Reading nanobody substitutions against an A/B barrel protein

The target is a stress-response A/B barrel domain-containing protein from the Terrabacteria group, and the sequence shown may be just one domain of it. The binding site spans a helical surface, a neighbouring strand and nearby loops. The binder is a 121-residue nanobody. Nothing here is measured: structures and binding effects alike are computational predictions.

Target sequence: MADARVLRVLLSSRRAGAPTGKQSVVLQHVVLFAFPADLSGEDAAEMRRQITAWPEEIGGITTLRFGSDITGERTRGHQYLLHMEFDDVDALHRYQKHPVHQRFLQWVLERECVPLAFDYQLDDSTVIPVR

Starting binder: QVQLQESGGGLVQPGGSLRLSCAASGRIFGIYAASWFRQAPGKEREFVAVAVNYLGMTFYADSVQGRFTVSRDDAKNTVYLQMNSLKPEDTAVYYCAIRALVPGGGYEYYWGQGTQVTVSA

Co-folded model of the target and the binder:
């Protein structure tokens, strides 16, 4: 989040009704996908096509990144990573229940995928500016 | 060393029902997904149903939707497939497949030997 002065040089922290503490908490949804064998080129392209269409088909996705592992080390059988951001847990749950997402989940499970998900909230303590 | 044993197959008339069971033995730290696949003579193995450990979710191939029900009993490490309104095209060897957590992290995929289901008049 780009309120660079959440660290309190801004406008608002001393005024009646001004918010205190952190500005916003962005939910991070990270999923690793493990297929027992590498997907065919056709299936890999289909997976990518489905995922990249989600921002237009499913509301509430504020950021989406999808990639393939390039080093092949310590992956424990995972070949793909999806990283999404949502405004809150309610938005994540609406995405999870959405029919488009449910069809995708079935699509990967039919191919014997094991999705591993990790959800966390981004706040000041987890964002370290690096010069 | 996890081993899977299917049971409950057999010969049944069209419209009949069968219930398949798949029992897992050995040390299992958790079953993520339990699936049924089937293979008819001369065809590739195809997905039938899956039960995942997340929110009780189940998914079915279109050809069996509404007729088959997959369920799991994690306390017994057992997976079931209830097959109703059976048709001749359901004739196949049915395989249980389990994705389970193993020591040291990660998942392994286990297959049973299969059980024959034959639907004919």
């Amino acid at each position: 989040m780009a309120d660079a002065r959440v660290l309190r040089v801004l406008l608002s922290s001393r005024r009646a009704g001004a918010p205190t503490g952190k500005q916003s908490v962005v939910l991070q949804h990270v999923v690793l996908f493990a297929f027992p064998a590498d997907l065919s080129g056709e299936d890999a392209a289909e997976m990518r096509r489905q995922i990249t269409a989600w921002p237009e088909e499913i509301g509430g996705i504020t950021t989406l990144r999808f990639g393939s592992d390039i080093t092949g080390e310590r992956t424990r059988g995972h070949q793909y990573l999806l990283h999404m951001e949502f405004d809150d847990v309610d938005a994540l749950h609406r995405y999870q229940k959405h029919p488009v997402h449910q069809r995708f989940l079935q699509w990967v499970l039919e191919r014997e995928c094991v999705p591993l998900a990790f959800d966390y909230q981004l706040d000041d303590s987890t964002v370290i500016p690096v010069r | 060393q996890v081993q899977l044993q299917e049971s409950g197959g057999g010969l049944v008339q069209p419209g009949g029902s069968l219930r398949l069971s798949c029992a897992a033995s050995g040390r299992i730290f958790g079953i993520y997904a339990a699936s049924w696949f089937r293979q008819a003579p001369g065809k590739e193995r195809e997905f039938v149903a899956v039960a995942v450990n997340y929110l009780g979710m189940t998914f079915y191939a279109d050809s069996v939707q509404g007729r088959f029900t997959v369920s799991r009993d994690d306390a017994k490490n057992t997976v079931y497939l209830q097959m109703n309104s059976l048709k001749p095209e359901d004739t196949a060897v049915y395989y249980c497949a389990i994705r389970a957590l193993v020591p040291g992290g990660g998942y392994e995929y286990y297959w049973g030997q299969g059980t024959q289901v034959t639907v004919s008049a």

Numbering runs sequentially along each chain, without an antibody scheme. At the start, the binder's CDR2 residues V50, V52 and F59 gather around target L109, while Y32 in CDR1 and R99 and Y107 in CDR3 meet target V114. Framework residues F37 and F47 rest against target E112 and E110, respectively. Each step makes substitutions in the best binder so far and is compared with it.

Step 1. Is this binder improved by Y32Q, Y107W and Y109V?

Result: It appears not; predicted binding worsens. The three binder tyrosines lie against target V114 and P115 (Y32), V114 (Y107) and E112 (Y109). The variant has no reliable pose, so its contacts are unknown. Reshaping all three at once may disturb the fit along the strand.

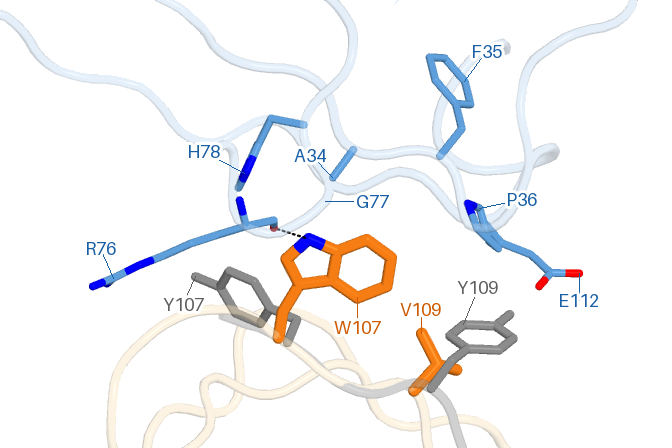
Y107W and Y109V near target R76 and E112, with old side chains gray, new ones orange and target residues blue. Each close-up shows one of several predicted models, with close polar atoms joined by dashes; the text follows the consensus of the predictions, so the two can differ.

Step 2. Are V52Y and R99F expected to be affinity-enhancing or affinity-reducing?

Result: Expected to be reducing. Binder V52 touches target L109, and binder R99 lies against target E112 and V114 while hydrogen-bonding to the C113 backbone. No dependable pose emerges. Phenylalanine cannot supply that side-chain bond, and tyrosine may crowd the valine's space.

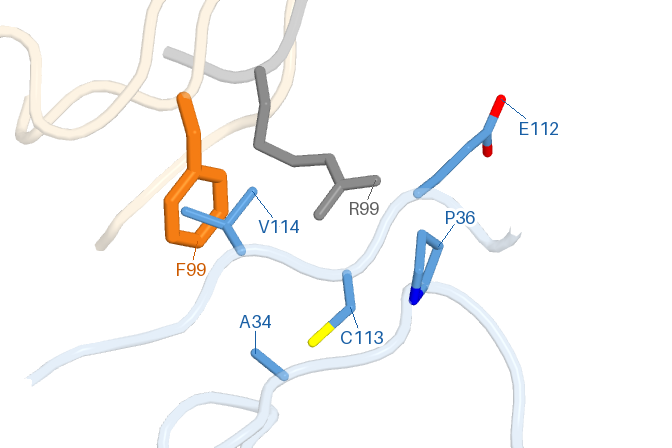
R99F beside target E112, C113 and V114.

Step 3. What do V50W and G104Y do to predicted affinity for the target?

Result: They reduce it. Binder V50 meets target L109, and the backbone of binder G104 hydrogen-bonds to target R76. Both small residues become bulky aromatics, which may not fit, though the model cannot place the variant well enough to tell.

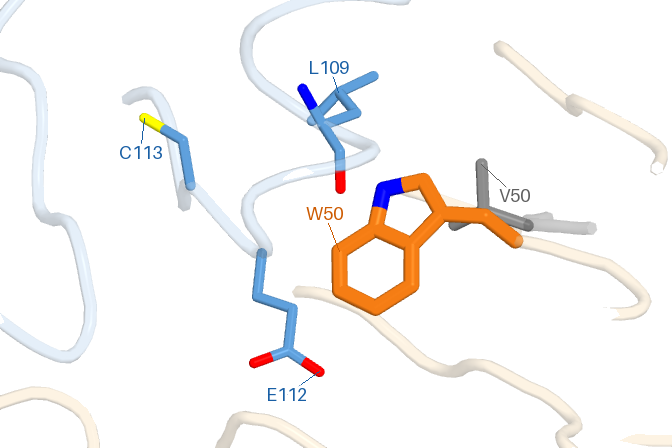
V50W beside target L109, E112 and C113.

Step 4. What is the predicted binding consequence of F59I with G104S?

Result: Reduced binding. The ring of binder F59 spans target L105, Q106 and L109. Isoleucine is hydrophobic but less broad, and serine restricts the CDR3 backbone where it meets target R76. Either could matter, and the pose is unresolved.

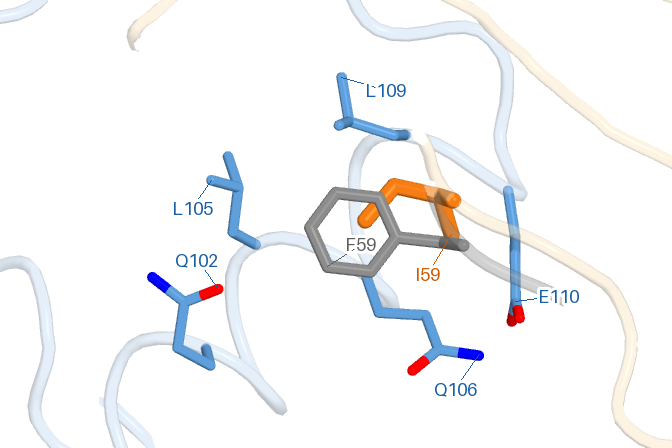
F59I among target L105, Q106 and L109.

Step 5. How would Y32I and M57I change the binder's modelled engagement with the target?

Result: They weaken it. Binder Y32 covers target V114 and P115, whereas M57 in CDR2 only grazes target Q102 and L105. Losing the ring is a plausible cause, but no trustworthy pose is available to check this.

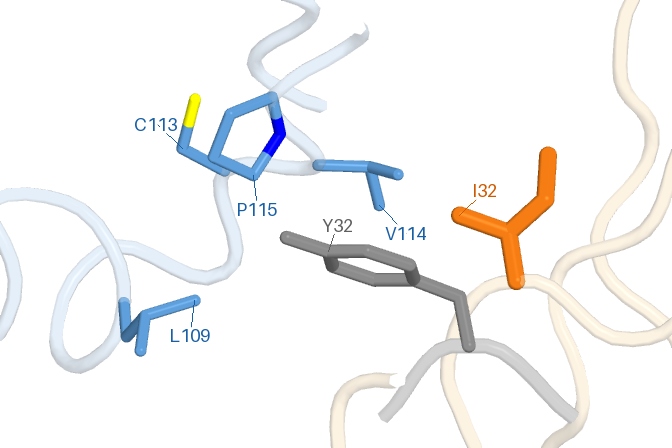
Y32I near target V114 and P115.

Step 6. Would you keep or drop the Y32I, F59V variant?

Result: Drop it; predicted binding suffers. Smaller branched side chains replace binder rings on both the target strand and the helix, and the placement is again uncertain. Hydrophobicity alone may be insufficient. The starting binder remains the best design so far.

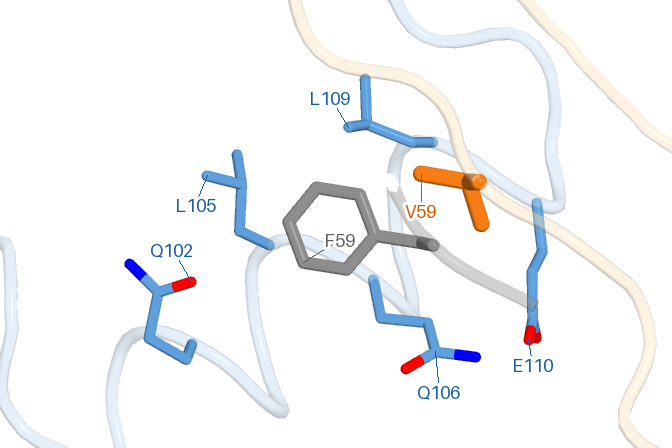
F59V facing target L105, Q106 and L109.

Step 7. Is this binder improved by L55F and G106Y?

Result: It appears so; predicted binding improves, and both substitutions carry forward. In CDR2, L55 makes no lasting contact, but F55 settles against target H93, Q96 and K97. A flat ring can cover the histidine and the carbon-rich parts of the other two, which may explain the gain. Binder Y106, like the glycine before it, only brushes target R76. Binder Y54 also gains target H101, while the binder loses contacts from Y32 to target V114, V52 to L109 and G104 to R76.

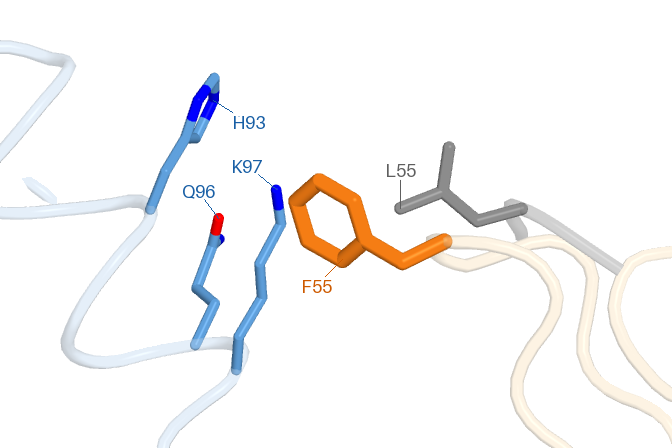
L55F beside target H93, Q96 and K97.

Step 8. Are M57Q and F59H expected to be affinity-enhancing or affinity-reducing?

Result: Expected to be strongly reducing. Binder M57 and F59 now both touch target Q102, and F59 still covers L105, Q106 and L109. The variant lacks a convincing pose. Its more polar side chains probably suit this leucine-rich surface poorly.

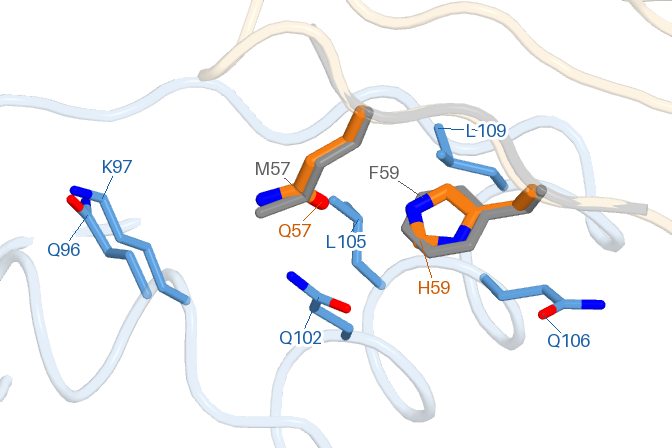
M57Q and F59H near target Q102, L105, Q106 and L109.

Step 9. What do F59E and Y109Q do to predicted affinity?

Result: They reduce it sharply. Binder 59 trades its ring for a charge facing target L105 and L109, and binder 109 loses the ring against target E112. Burying a carboxylate beside leucines is generally costly, though no reliable pose shows whether that happens here.

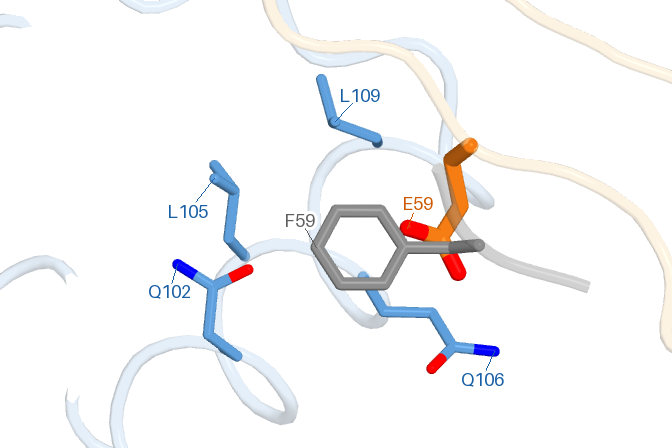
F59E facing target Q102, L105, Q106 and L109.

Step 10. What is the predicted binding consequence of Y32T, F59W and Y109F?

Result: Greatly reduced binding, with no settled pose. Binder Y32, resting on target P115, shrinks; F59 grows against the helix; and Y109, beside target E112, loses its hydroxyl. Keeping aromatics at 59 and 109 is not enough in this combination.

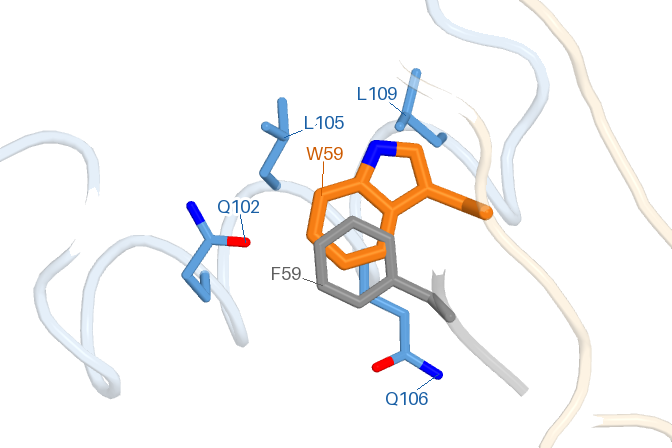
F59W beside target Q102, L105, Q106 and L109.

Step 11. How would Y54E, F55G and Y106L change modelled engagement?

Result: They weaken it greatly. Binder Y54 hydrogen-bonds to target Q96 and lies against Q96, H101 and L105, while F55 covers target H93, Q96 and K97. Binder Y106 merely skims target R76. The new pose is uncertain, but removing both CDR2 rings may strip too much from the helical surface.

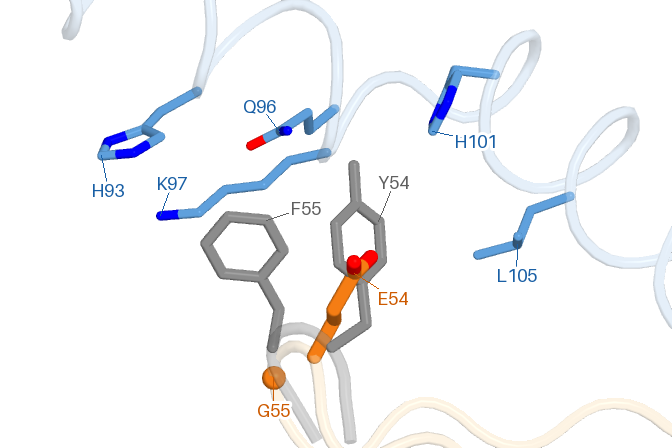
Y54E and F55G near target H93, Q96, K97, H101 and L105.

Step 12. Would you keep or drop the F55G, Y109T variant?

Result: Keep it; predicted binding improves, making this the best design so far. Binder G55 gives up target H93, Q96 and K97, while T109 preserves the contact with target E112. Binder Y54 leaves target Q96 and H101, and the salt bridge from binder R45 to target E112 disappears. In exchange, binder Y32 gains target L109 and V114, and V52 regains L109. This hydrophobic packing may outweigh the losses, so the ring at 55 is not indispensable.

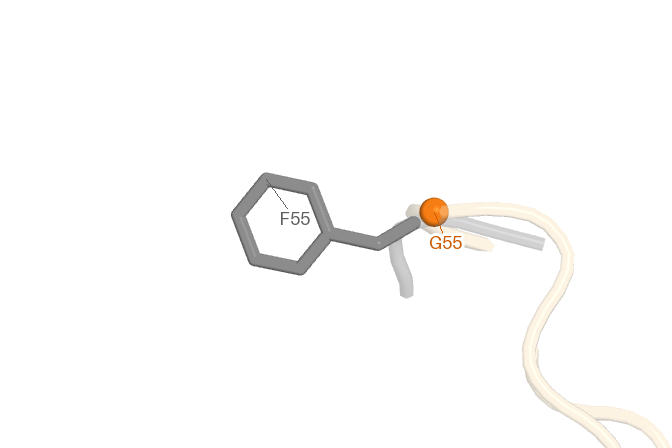
F55G, with the old binder laid onto the new pose and no target residue close enough to draw.

Step 13. Is this binder improved by Y32V, F59A and Y107M?

Result: It appears not; predicted binding worsens greatly. The pose shifts. Binder V32 keeps target V114 but loses L109 and P115, and A59 keeps only L109. Binder M107 touches target A34 and V114. Binder Y54 gains target P115 and A117, but R99 loses its packing on target E112, and binder D62 approaches the like-charged target E110. Thinner packing and repulsion probably both contribute.

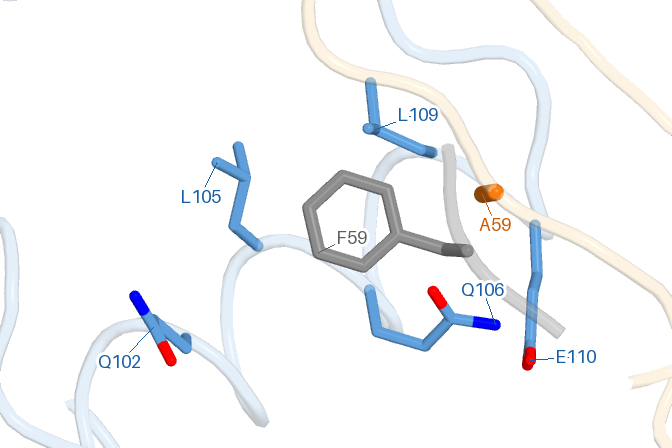
F59A facing target L105, Q106, L109 and E110.

Step 14. Are I31T and Y54E expected to be affinity-enhancing or affinity-reducing?

Result: Expected to be enhancing, and both carry forward. Binder positions 31 in CDR1 and 54 in CDR2 become more polar, but neither holds a steady target contact before or after. The contacts do not explain the gain. Unlike in step 11, Y54 has no interactions with the target to lose.

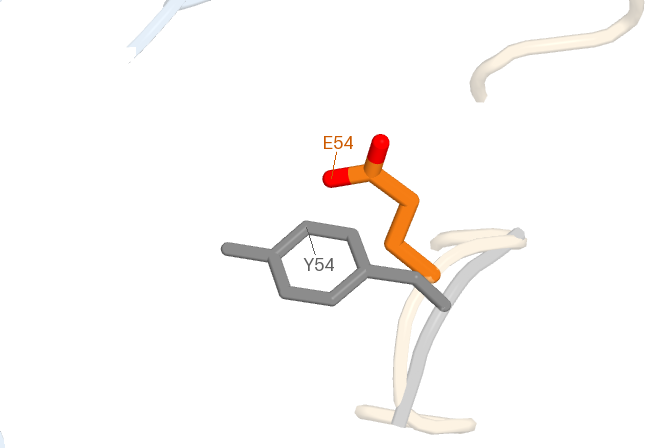
Y54E, with no target residue close enough to draw.

Step 15. What do G55F, V102I and T109I do to predicted affinity?

Result: They raise it, and all three carry forward. The pose shifts, and binder F55 again covers target H93, Q96 and K97. Binder 109 moves from target E112 to V114, a natural partner for isoleucine, while 102 in CDR3 stays out of steady contact. Binder R45 recovers its salt bridge with target E112, and M57 and F59 reach target Q102. Binder Y32 loses target L109 and V114, and V52 loses L109. Wider coverage of the helical surface may compensate.

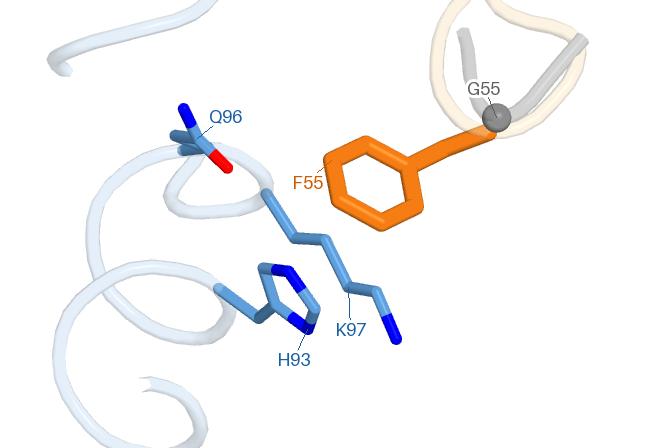
G55F beside target H93, Q96 and K97, with the old binder laid onto the new pose.

Step 16. What is the predicted binding consequence of F55G with Y106L?

Result: Reduced binding. Binder G55 loses target H93, Q96 and K97, and Y107 loses target L116, although L106 maintains the tyrosine's contact with target R76. Unlike in step 12, no new packing offsets the missing ring, which may account for the opposite outcome.

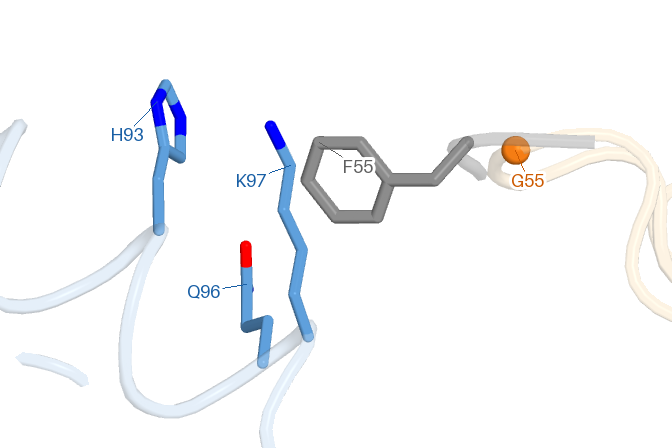
F55G near target H93, Q96 and K97.

Step 17. How would F59P and Y107M change modelled engagement?

Result: They weaken it greatly. Binder P59 retains target Q106 but loses Q102, L105 and L109. Binder M107 keeps target V114 but loses L116 and the tyrosine's hydrogen bond to the P115 backbone. Binder M57 picks up target L105, apparently too little to offset losses on both helix and strand.

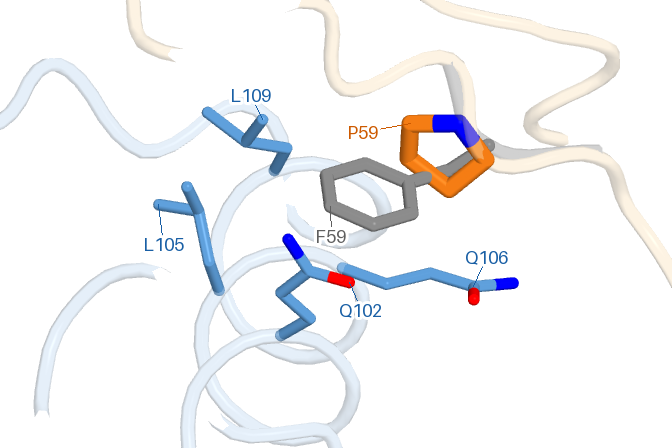
F59P facing target Q102, L105, Q106 and L109.

Step 18. Would you keep or drop the F55Y, R99P variant?

Result: Drop it; predicted binding suffers badly. Binder Y55 stays against target Q96 and K97 and hydrogen-bonds to H93 and Q96. Binder P99 touches only target V114, losing arginine's packing on L109 and its hydrogen bonds to the L109 and C113 backbones. Binder I109 gains target E112, while Y107 loses L116. The proline is the likelier cause, though it is not tested alone.

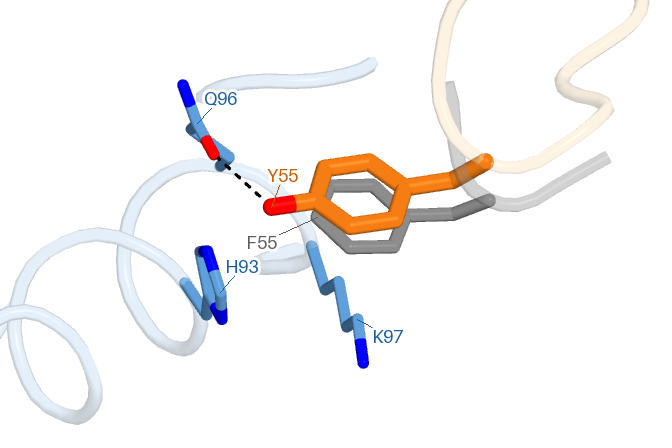
F55Y beside target H93, Q96 and K97.

The best design overall comes from step 15 and carries I31T, Y54E, L55F, V102I, G106Y and Y109I. It is predicted to bind far better than the start, with a confidently modelled interface.

Final binder: QVQLQESGGGLVQPGGSLRLSCAASGRIFGTYAASWFRQAPGKEREFVAVAVNEFGMTFYADSVQGRFTVSRDDAKNTVYLQMNSLKPEDTAVYYCAIRALIPGGYYEIYWGQGTQVTVSA

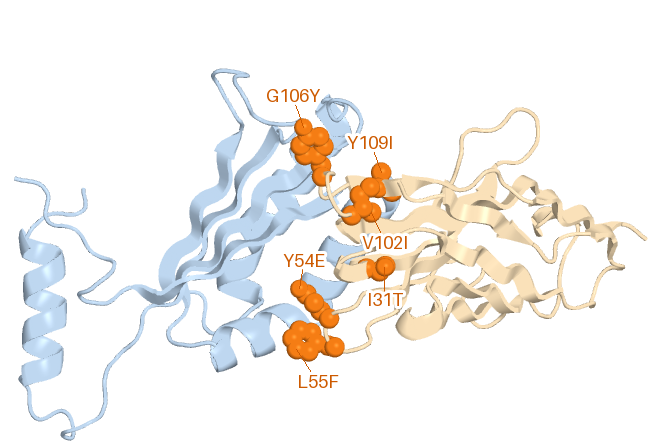
The final complex, with the target pale blue, the binder pale orange and side chains that differ from the start as orange spheres.

Every step combines substitutions, so preferences at single positions are inferences. On the helical surface, the predictions favor phenylalanine at binder 59 over target Q102, L105, Q106 and L109, with small, hydrophobic V50 beside L109. Phenylalanine at binder 55 extends coverage to target H93, Q96 and K97, although its value depends on the rest of the design.

Around the strand, they favor arginine at binder 99 to hydrogen-bond to the target L109 and C113 backbones, and tyrosine at 107 to cover target V114 and L116 and bond to the P115 backbone. Isoleucine at binder 109 suits target V114, and Y106 lies against target R76. The framework contributes too: R45 pairs with target E112, F37 and W111 flank that glutamate, F47 meets target E110, and the Y60 backbone bonds to target Q106.

The predictions favor leaving binder Y32, F59, R99 and Y107 alone, since every variant replacing one of them fares worse. They also argue for avoiding bulky rings at binder 50 and 52, polar side chains facing the target's leucines, and acidic residues close to target E110.